# Tuning a Minibinder One Mutation at a Time

The target is a dinitrogenase iron-molybdenum cofactor biosynthesis domain-containing protein.

Target sequence: MKIAAVSEDGVTISQHFGRAPFYVVVTVENDAIIAREKRDKMGHTQFSGETHTEGEDPRGHGFDPAAQSRHARMVEAISDCQVLLARGMGMGAYEYLRSKGIQPIITEIASIDEAVQAYLKGTLLNRVEKLH

Starting binder sequence: SAAQEFAEAAQDYQNMARKYRHESRKLRRMQRSGKSSRRELARVRHKVDFARGFMRKAIRRMREILASQ

The two are predicted to dock like this:
Amino acid sequence: MKIAAVSEDGVTISQHFGRAPFYVVVTVENDAIIAREKRDKMGHTQFSGETHTEGEDPRGHGFDPAAQSRHARMVEAISDCQVLLARGMGMGAYEYLRSKGIQPIITEIASIDEAVQAYLKGTLLNRVEKLH
Amino acid sequence: SAAQEFAEAAQDYQNMARKYRHESRKLRRMQRSGKSSRRELARVRHKVDFARGFMRKAIRRMREILASQ
């Protein structure tokens, strides 16, 4: 299986899914990490440069057509991953990831390695109440 | 497994129920004080609505898992 984490430094999980410039993707077989790679995340610059059309969707910010397009570009690089780790994420991005069969987990653990180990042990909590 | 999927949905429900209660209390305080802007009220109201919808989806998922047993 493959576990992605959004990152700004390659070591820690970002507090900002949308702003983070890349993913760290770990490959797990037999409960062991066998590979690690960095993947550029599309849309962090494009996300900041896209229109700020607010209030059109009755569901609010992050659910408008422009936001759906931004989410699609950001998620392309991890379409082969089963899990995405973040320390902060918007409600619209969370729903988008779920719709693509990717389980987002909102964690307070900063270290990518520690969060992955907690996930493999079944002790990693999903703090969905932290969605903004 | 179905048991794992159910437990995850139940945990998601419980976590979001806490957020729902927190944001609902915040909204009521802001409405009573009358000091919040329209934009601020709308933002909190949206969080309440999202949490409610999320909880409904979690319940639906739990029901679907039980029905597939």
């Amino acid at each position: 299986m493959k576990i992605a984490a959004v990152s700004e430094d390659g070591v820690t999980i970002s507090q900002h899914f949308g702003r983070a410039p890349f993913y760290v993707v770990v490959t797990v077989e037999n409960d062991a990490i066998i590979a690690r790679e960095k993947r550029d995340k599309m849309g962090h610059t494009q996300f900041s440069g896209e229109t700020h059309t607010e209030g059109e969707d009755p569901r609010g910010h992050g659910f408008d057509p422009a936001a759906q397009s931004r989410h699609a570009r950001m998620v392309e690089a991890i379409s082969d991953c089963q899990v995405l780790l973040a320390r902060g994420m918007g409600m619209g991005a969370y729903e988008y990831l779920r719709s693509k069969g990717i389980q987002p987990i909102i964690t307070e653990i900063a270290s990518i390695d520690e969060a992955v180990q907690a996930y493999l042990k079944g002790t990693l909590l999903n703090r969905v109440e932290k969605l903004h | 497994s179905a048991a794992q999927e159910f437990a995850e949905a139940a945990q998601d429900y419980q976590n979001m129920a806490r957020k729902y209660r927190h944001e609902s209390r915040k909204l009521r305080r802001m409405q009573r004080s009358g000091k919040s802007s329209r934009r601020e009220l709308a933002r909190v109201r949206h969080k309440v609505d999202f949490a409610r919808g999320f909880m409904r989806k979690a319940i639906r998922r739990m029901r679907e898992i039980l029905a597939s047993q």

All structures and mutation effects described here are inferred from computational predictions, not measured.

## Round 1: N15D

As far as predicted binding goes, N15D in the binder's first helix is highly beneficial. The starting design has no reliable placement on the target, whereas the mutant settles into a defined one, with D15 against target V128.

Aspartate is about the size of asparagine but carries a negative charge, so the gain plausibly comes from charge or hydrogen bonding more than from shape. The contact with a nonpolar valine does not by itself explain so large an effect. The N15D design becomes the parent sequence.

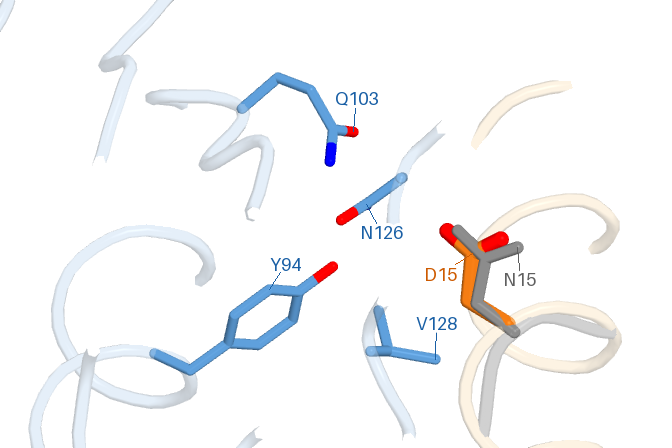
N15D, with the old binder laid onto the new pose, showing the old side chain in gray, the new one in orange and target Y94, Q103, N126 and V128 in blue. Here and below, any dashes link polar atoms that lie close in one sampled model; a bond that most other predictions lack is treated as absent in the text.

## Round 2: D49R

With the parent sequence as the baseline, D49R leaves predicted affinity about where it was. Position 49 lies in the binder's second helix, and neither aspartate nor arginine makes a lasting contact with the target from there. This probably explains why even a charge reversal is tolerated. The parent sequence keeps D49.

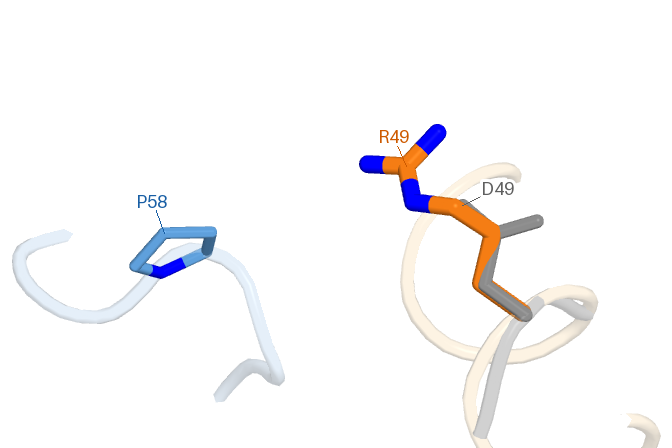
D49R, shown with target P58.

## Round 3: K19Q

After K19Q, the predicted affinity for the target is lower. In the first helix, binder K19 lies against target M91, V128, E129 and L131 and donates a hydrogen bond to the L131 backbone. Glutamine retains only the contacts with V128 and E129. Nearby, binder M16 gains a contact with target V128 as binder R18 loses one.

Lysine has a long hydrocarbon stem beneath its charged tip. The shorter, polar glutamine probably covers the nonpolar surface of M91 and L131 less well. The mutation is dropped.

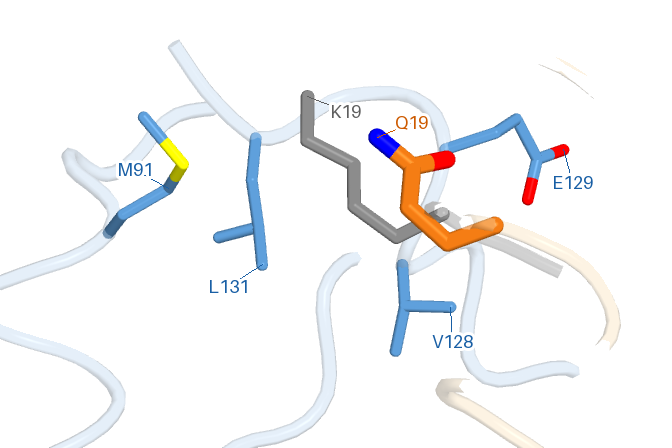
K19Q, shown with target M91, V128, E129 and L131.

## Round 4: F54H

Swapping in F54H is expected to leave a much weaker binder. From the second helix, F54 rests against Y94, E95 and R98 on a target helix, while histidine reaches only E95. Other contacts shift too: binder R18, K19 and H46 lose their packing against target V128, L131 and F63, respectively, although binder M16 gains V128.

A likely reading is that the smaller, more polar ring gives up Y94 and R98 without offering a strong interaction in exchange. The parent sequence keeps F54.

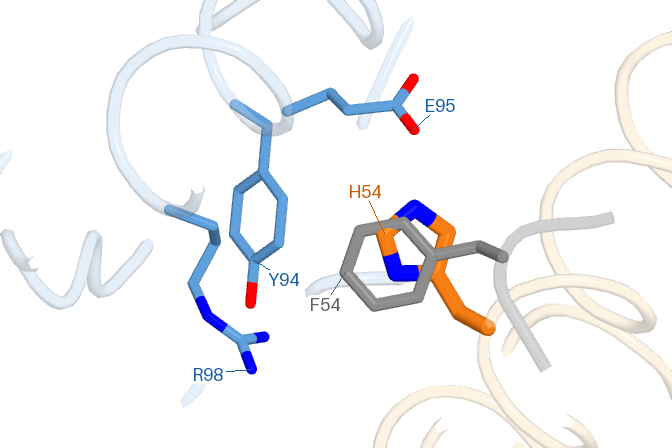
F54H, shown with target Y94, E95 and R98.

## Round 5: H46F

For binding to the target, H46F is predicted to be detrimental. Binder H46, in the second helix, touches the target loop residues P58, R59 and F63 and forms a hydrogen bond with the R59 backbone. Phenylalanine still meets R59 and F63 but loses both P58 and the hydrogen bond. Binder F54 also parts from target R98.

Phenylalanine lacks the ring nitrogens of histidine, which suggests that this loop prefers a side chain able to pair with its backbone. H46 is retained.

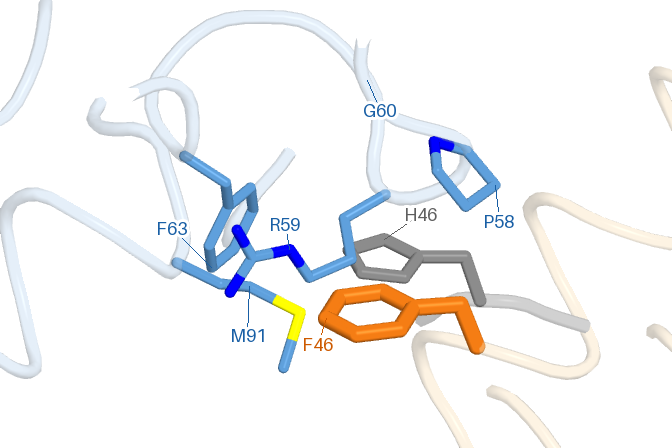
H46F, shown with target P58, R59, G60, F63 and M91.

## Round 6: K19D

Relative to the parent sequence, K19D sharply lowers predicted affinity. Where lysine spans target M91, V128, E129 and L131, the aspartate variant cannot be placed on the target with any certainty. Aspartate is probably too short and polar for this largely hydrophobic patch, and its charge may be repelled by E129. The mutation is discarded.

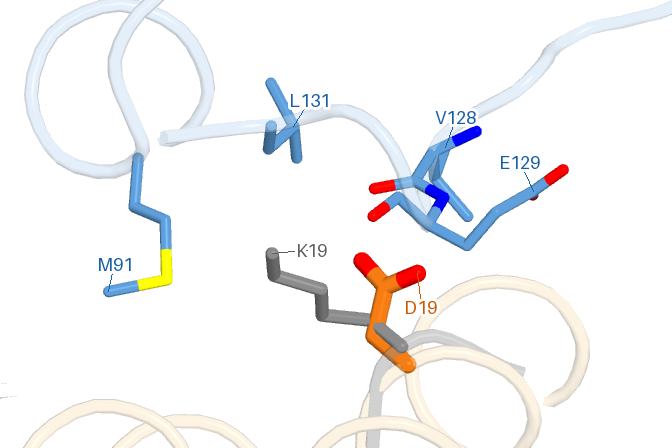
K19D, with the variant laid onto the earlier design's pose, shown with target M91, V128, E129 and L131.

## Round 7: E23R

After E23R, the computed affinity is far lower. Binder E23, in the first helix, only grazes target L131, yet arginine here leaves the complex without a dependable arrangement.

So slight a contact does not explain the result. One possibility is that another positive charge is unfavorable on a binder face that already carries K19 and K47. The parent sequence is unchanged.

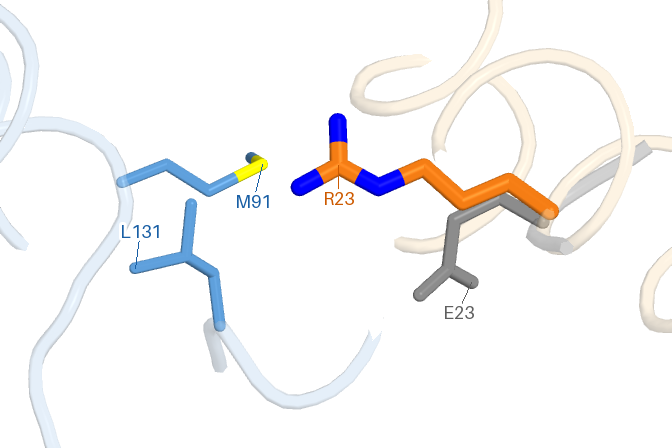
E23R, with the variant laid onto the earlier design's pose, shown with target M91 and L131.

## Round 8: K19R

Introducing K19R is predicted to make the binder much weaker. Lysine's fit against target M91, V128, E129 and L131 gives way to a complex with no well-defined binding mode.

Arginine preserves the positive charge, so charge alone is unlikely to be what this site needs. Its broad, strongly hydrated guanidinium group may be hard to accommodate among nonpolar side chains. The mutation is not kept.

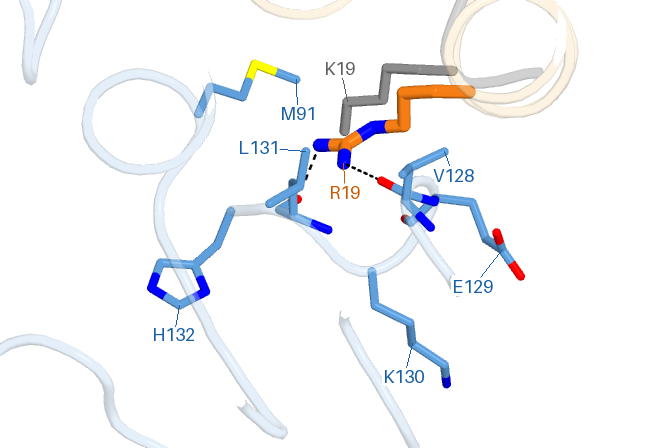
K19R, shown with target M91, V128, E129, K130, L131 and H132.

## Round 9: K19M

As far as modelled binding goes, K19M is beneficial. Methionine keeps lysine's contacts with target M91, V128, E129 and L131, but cannot donate the hydrogen bond to the L131 backbone. Elsewhere, binder D15 gains a hydrogen bond to target N126 and binder M16 meets V128, while binder R18 and H46 lose their packing against V128 and P58, respectively.

The lysine hydrogen bond is evidently dispensable. Methionine offers a similarly long, flexible chain with no charge to bury, which probably suits the hydrophobic patch better. The parent sequence now carries N15D/K19M.

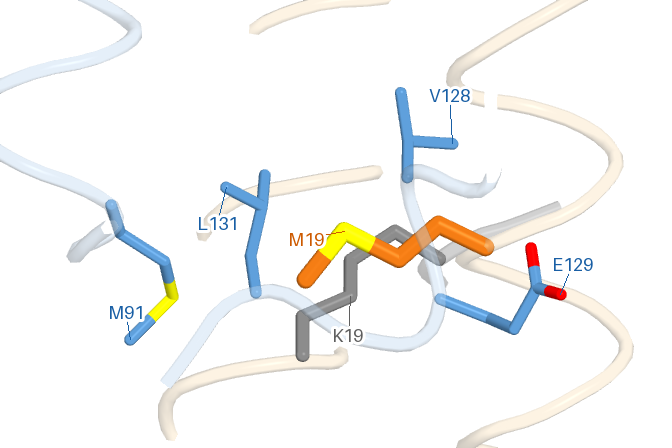
K19M, shown with target M91, V128, E129 and L131.

## Round 10: M19F

Against the new parent sequence, M19F keeps predicted affinity near baseline. Phenylalanine touches the same target residues as methionine: M91, V128, E129 and L131. Together with the earlier substitutions, this suggests that binder position 19 needs a sizeable nonpolar side chain more than one exact shape. With no clear gain, M19 stays.

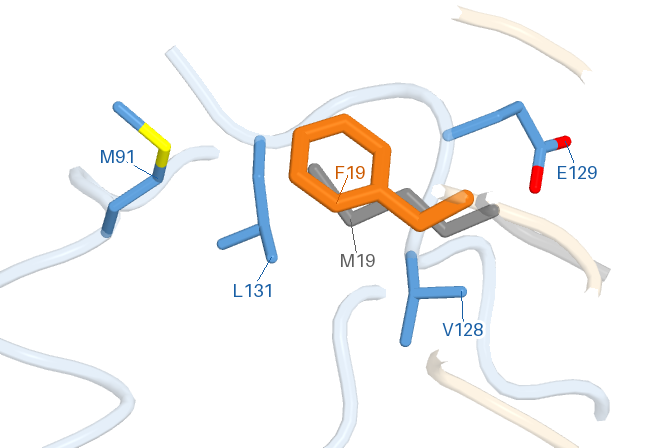
M19F, shown with target M91, V128, E129 and L131.

## Round 11: R61K

After R61K, the predicted affinity is essentially the same. This position lies toward the end of the binder's second helix, where neither side chain engages the target consistently. Exchanging one positive residue for another there presumably disturbs little. R61 is retained.

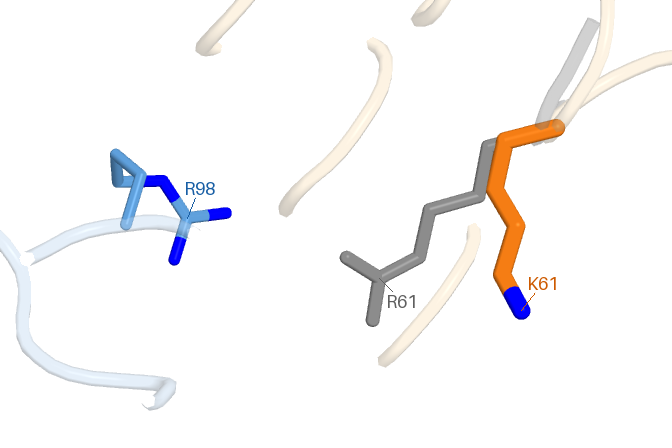
R61K, shown with target R98.

## Round 12: K47R

Swapping in K47R is expected to give about an equally good binder. In the second helix, K47 leans on target M91 and donates a hydrogen bond to the backbone of target L131. Arginine does both and adds a hydrogen bond to the E129 backbone, but binder M19 loses contact with L131.

The gain and the loss may offset each other, so an added hydrogen bond is best judged along with its surroundings. The parent sequence keeps K47.

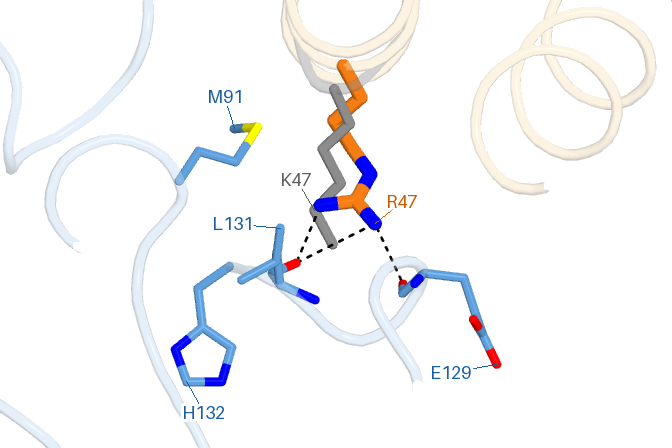
K47R, shown with target M91, E129, L131 and H132.

## Round 13: D12Y

In terms of predicted binding, D12Y is strongly detrimental. Binder D12, in the first helix, forms a salt bridge with target R98. Tyrosine instead lies against Y94 and R98, while binder F54 loses those same residues and binder F50 loses target E95.

The mutation thus appears to cost twice: it removes a charge pair, and its bulky ring may compete for surface that the second helix already occupies. D12 stays.

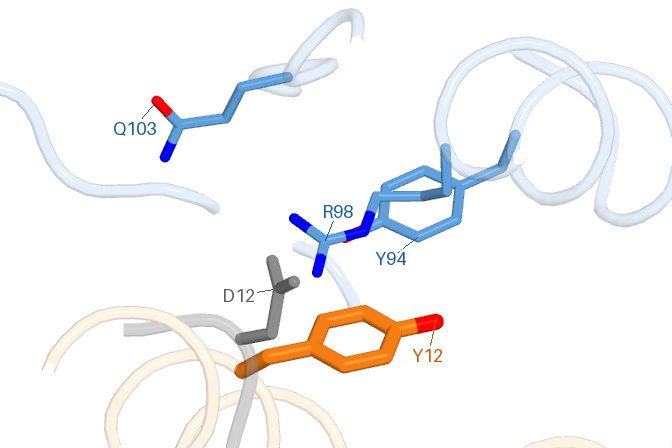
D12Y, shown with target Y94, R98 and Q103.

## Round 14: E23F

Compared with the parent sequence, E23F raises predicted affinity. In the current complex, binder E23 only brushes target E129. Phenylalanine rests against that residue, while binder M19 gives up its own E129 contact.

The mutation removes a negative charge near a target glutamate and supplies a ring that can cover the hydrocarbon part of that side chain. Either effect could contribute, although the earlier E23R result hints that removing the negative charge is not enough. The parent sequence becomes N15D/K19M/E23F.

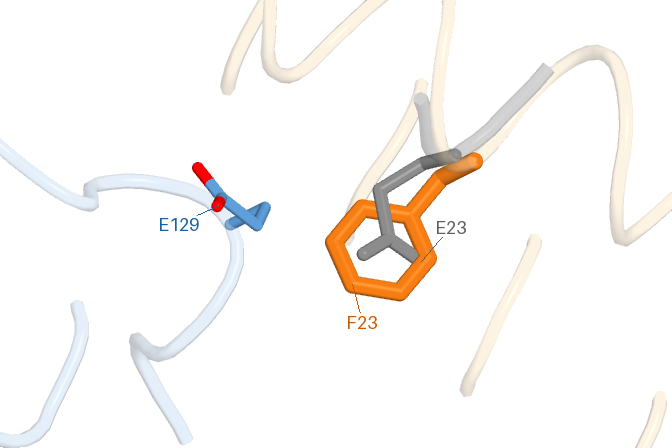
E23F, shown with target E129.

## Round 15: M16K

After M16K, the modelled affinity is far lower. Binder M16, in the first helix, sits against target Y94 and V128, whereas the lysine variant finds no convincing position on the target. Placing a charge against these aromatic and aliphatic side chains probably carries a large desolvation penalty. M16 is retained.

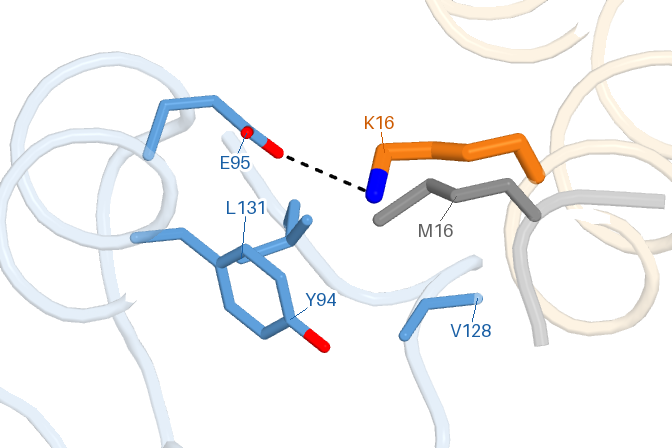
M16K, shown with target Y94, E95, V128 and L131.

## Round 16: F54E

Introducing F54E is predicted to leave the binder about as strong as before. Glutamate gives up phenylalanine's contacts with target Y94 and E95, but stays against R98 and forms a salt bridge with it. Binder A42 gains contact with target P58, and binder R43 with R59 and G60. Meanwhile, binder D15 loses its hydrogen bond to N126, and both D15 and M16 leave V128.

The salt bridge and new loop contacts may compensate for these losses, which would explain why glutamate is tolerated where histidine is not. The parent sequence keeps F54.

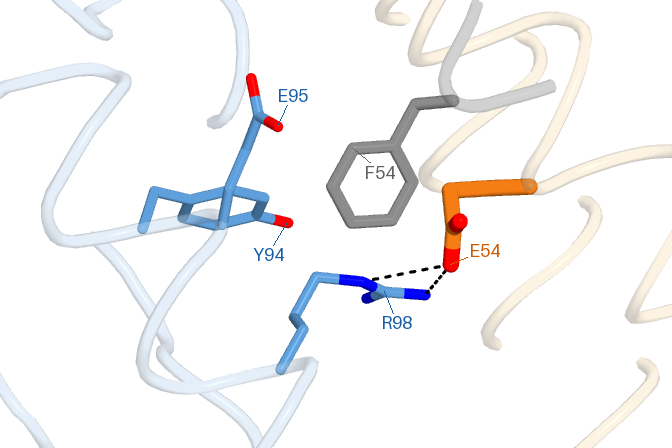
F54E, shown with target Y94, E95 and R98.

## The final design and what the target wants

The best design is N15D/K19M/E23F, which is predicted to bind far better than the starting design and has a confidently modelled interface.

Final binder sequence: SAAQEFAEAAQDYQDMARMYRHFSRKLRRMQRSGKSSRRELARVRHKVDFARGFMRKAIRRMREILASQ

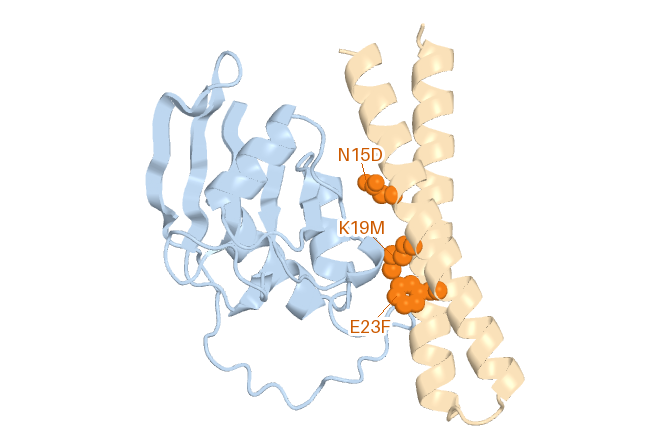
The final complex, with the target in pale blue, the binder in pale orange and the side chains that differ from the start as orange spheres.

On the binder's first helix, the predictions favor sizeable nonpolar side chains: methionine at 16 against target Y94 and V128, methionine or phenylalanine at 19 against M91, V128 and L131, and phenylalanine at 23 against E129. Beside these, they favor aspartate at 12 to pair with target R98 and at 15 to engage N126 and V128.

On the second helix, they favor histidine at 46, which hydrogen bonds to the target backbone from P58 to G60, and lysine or arginine at 47 to reach the L131 backbone. Position 54 accepts phenylalanine or glutamate, both of which engage target R98. Binder F50 also covers target F63, M91 and E95, while binder R18, H22 and K57 meet N126, E129 and E95, respectively, but these positions are untested.

The predictions disfavor charged or polar residues at binder position 19, lysine at 16, arginine at 23, tyrosine at 12, phenylalanine at 46 and histidine at 54. The substitutions at 49 and 61, which lack stable target contacts, make little difference. Overall, the favored binder covers the target's hydrophobic patch with nonpolar side chains and places its charges and hydrogen bonds around the rim.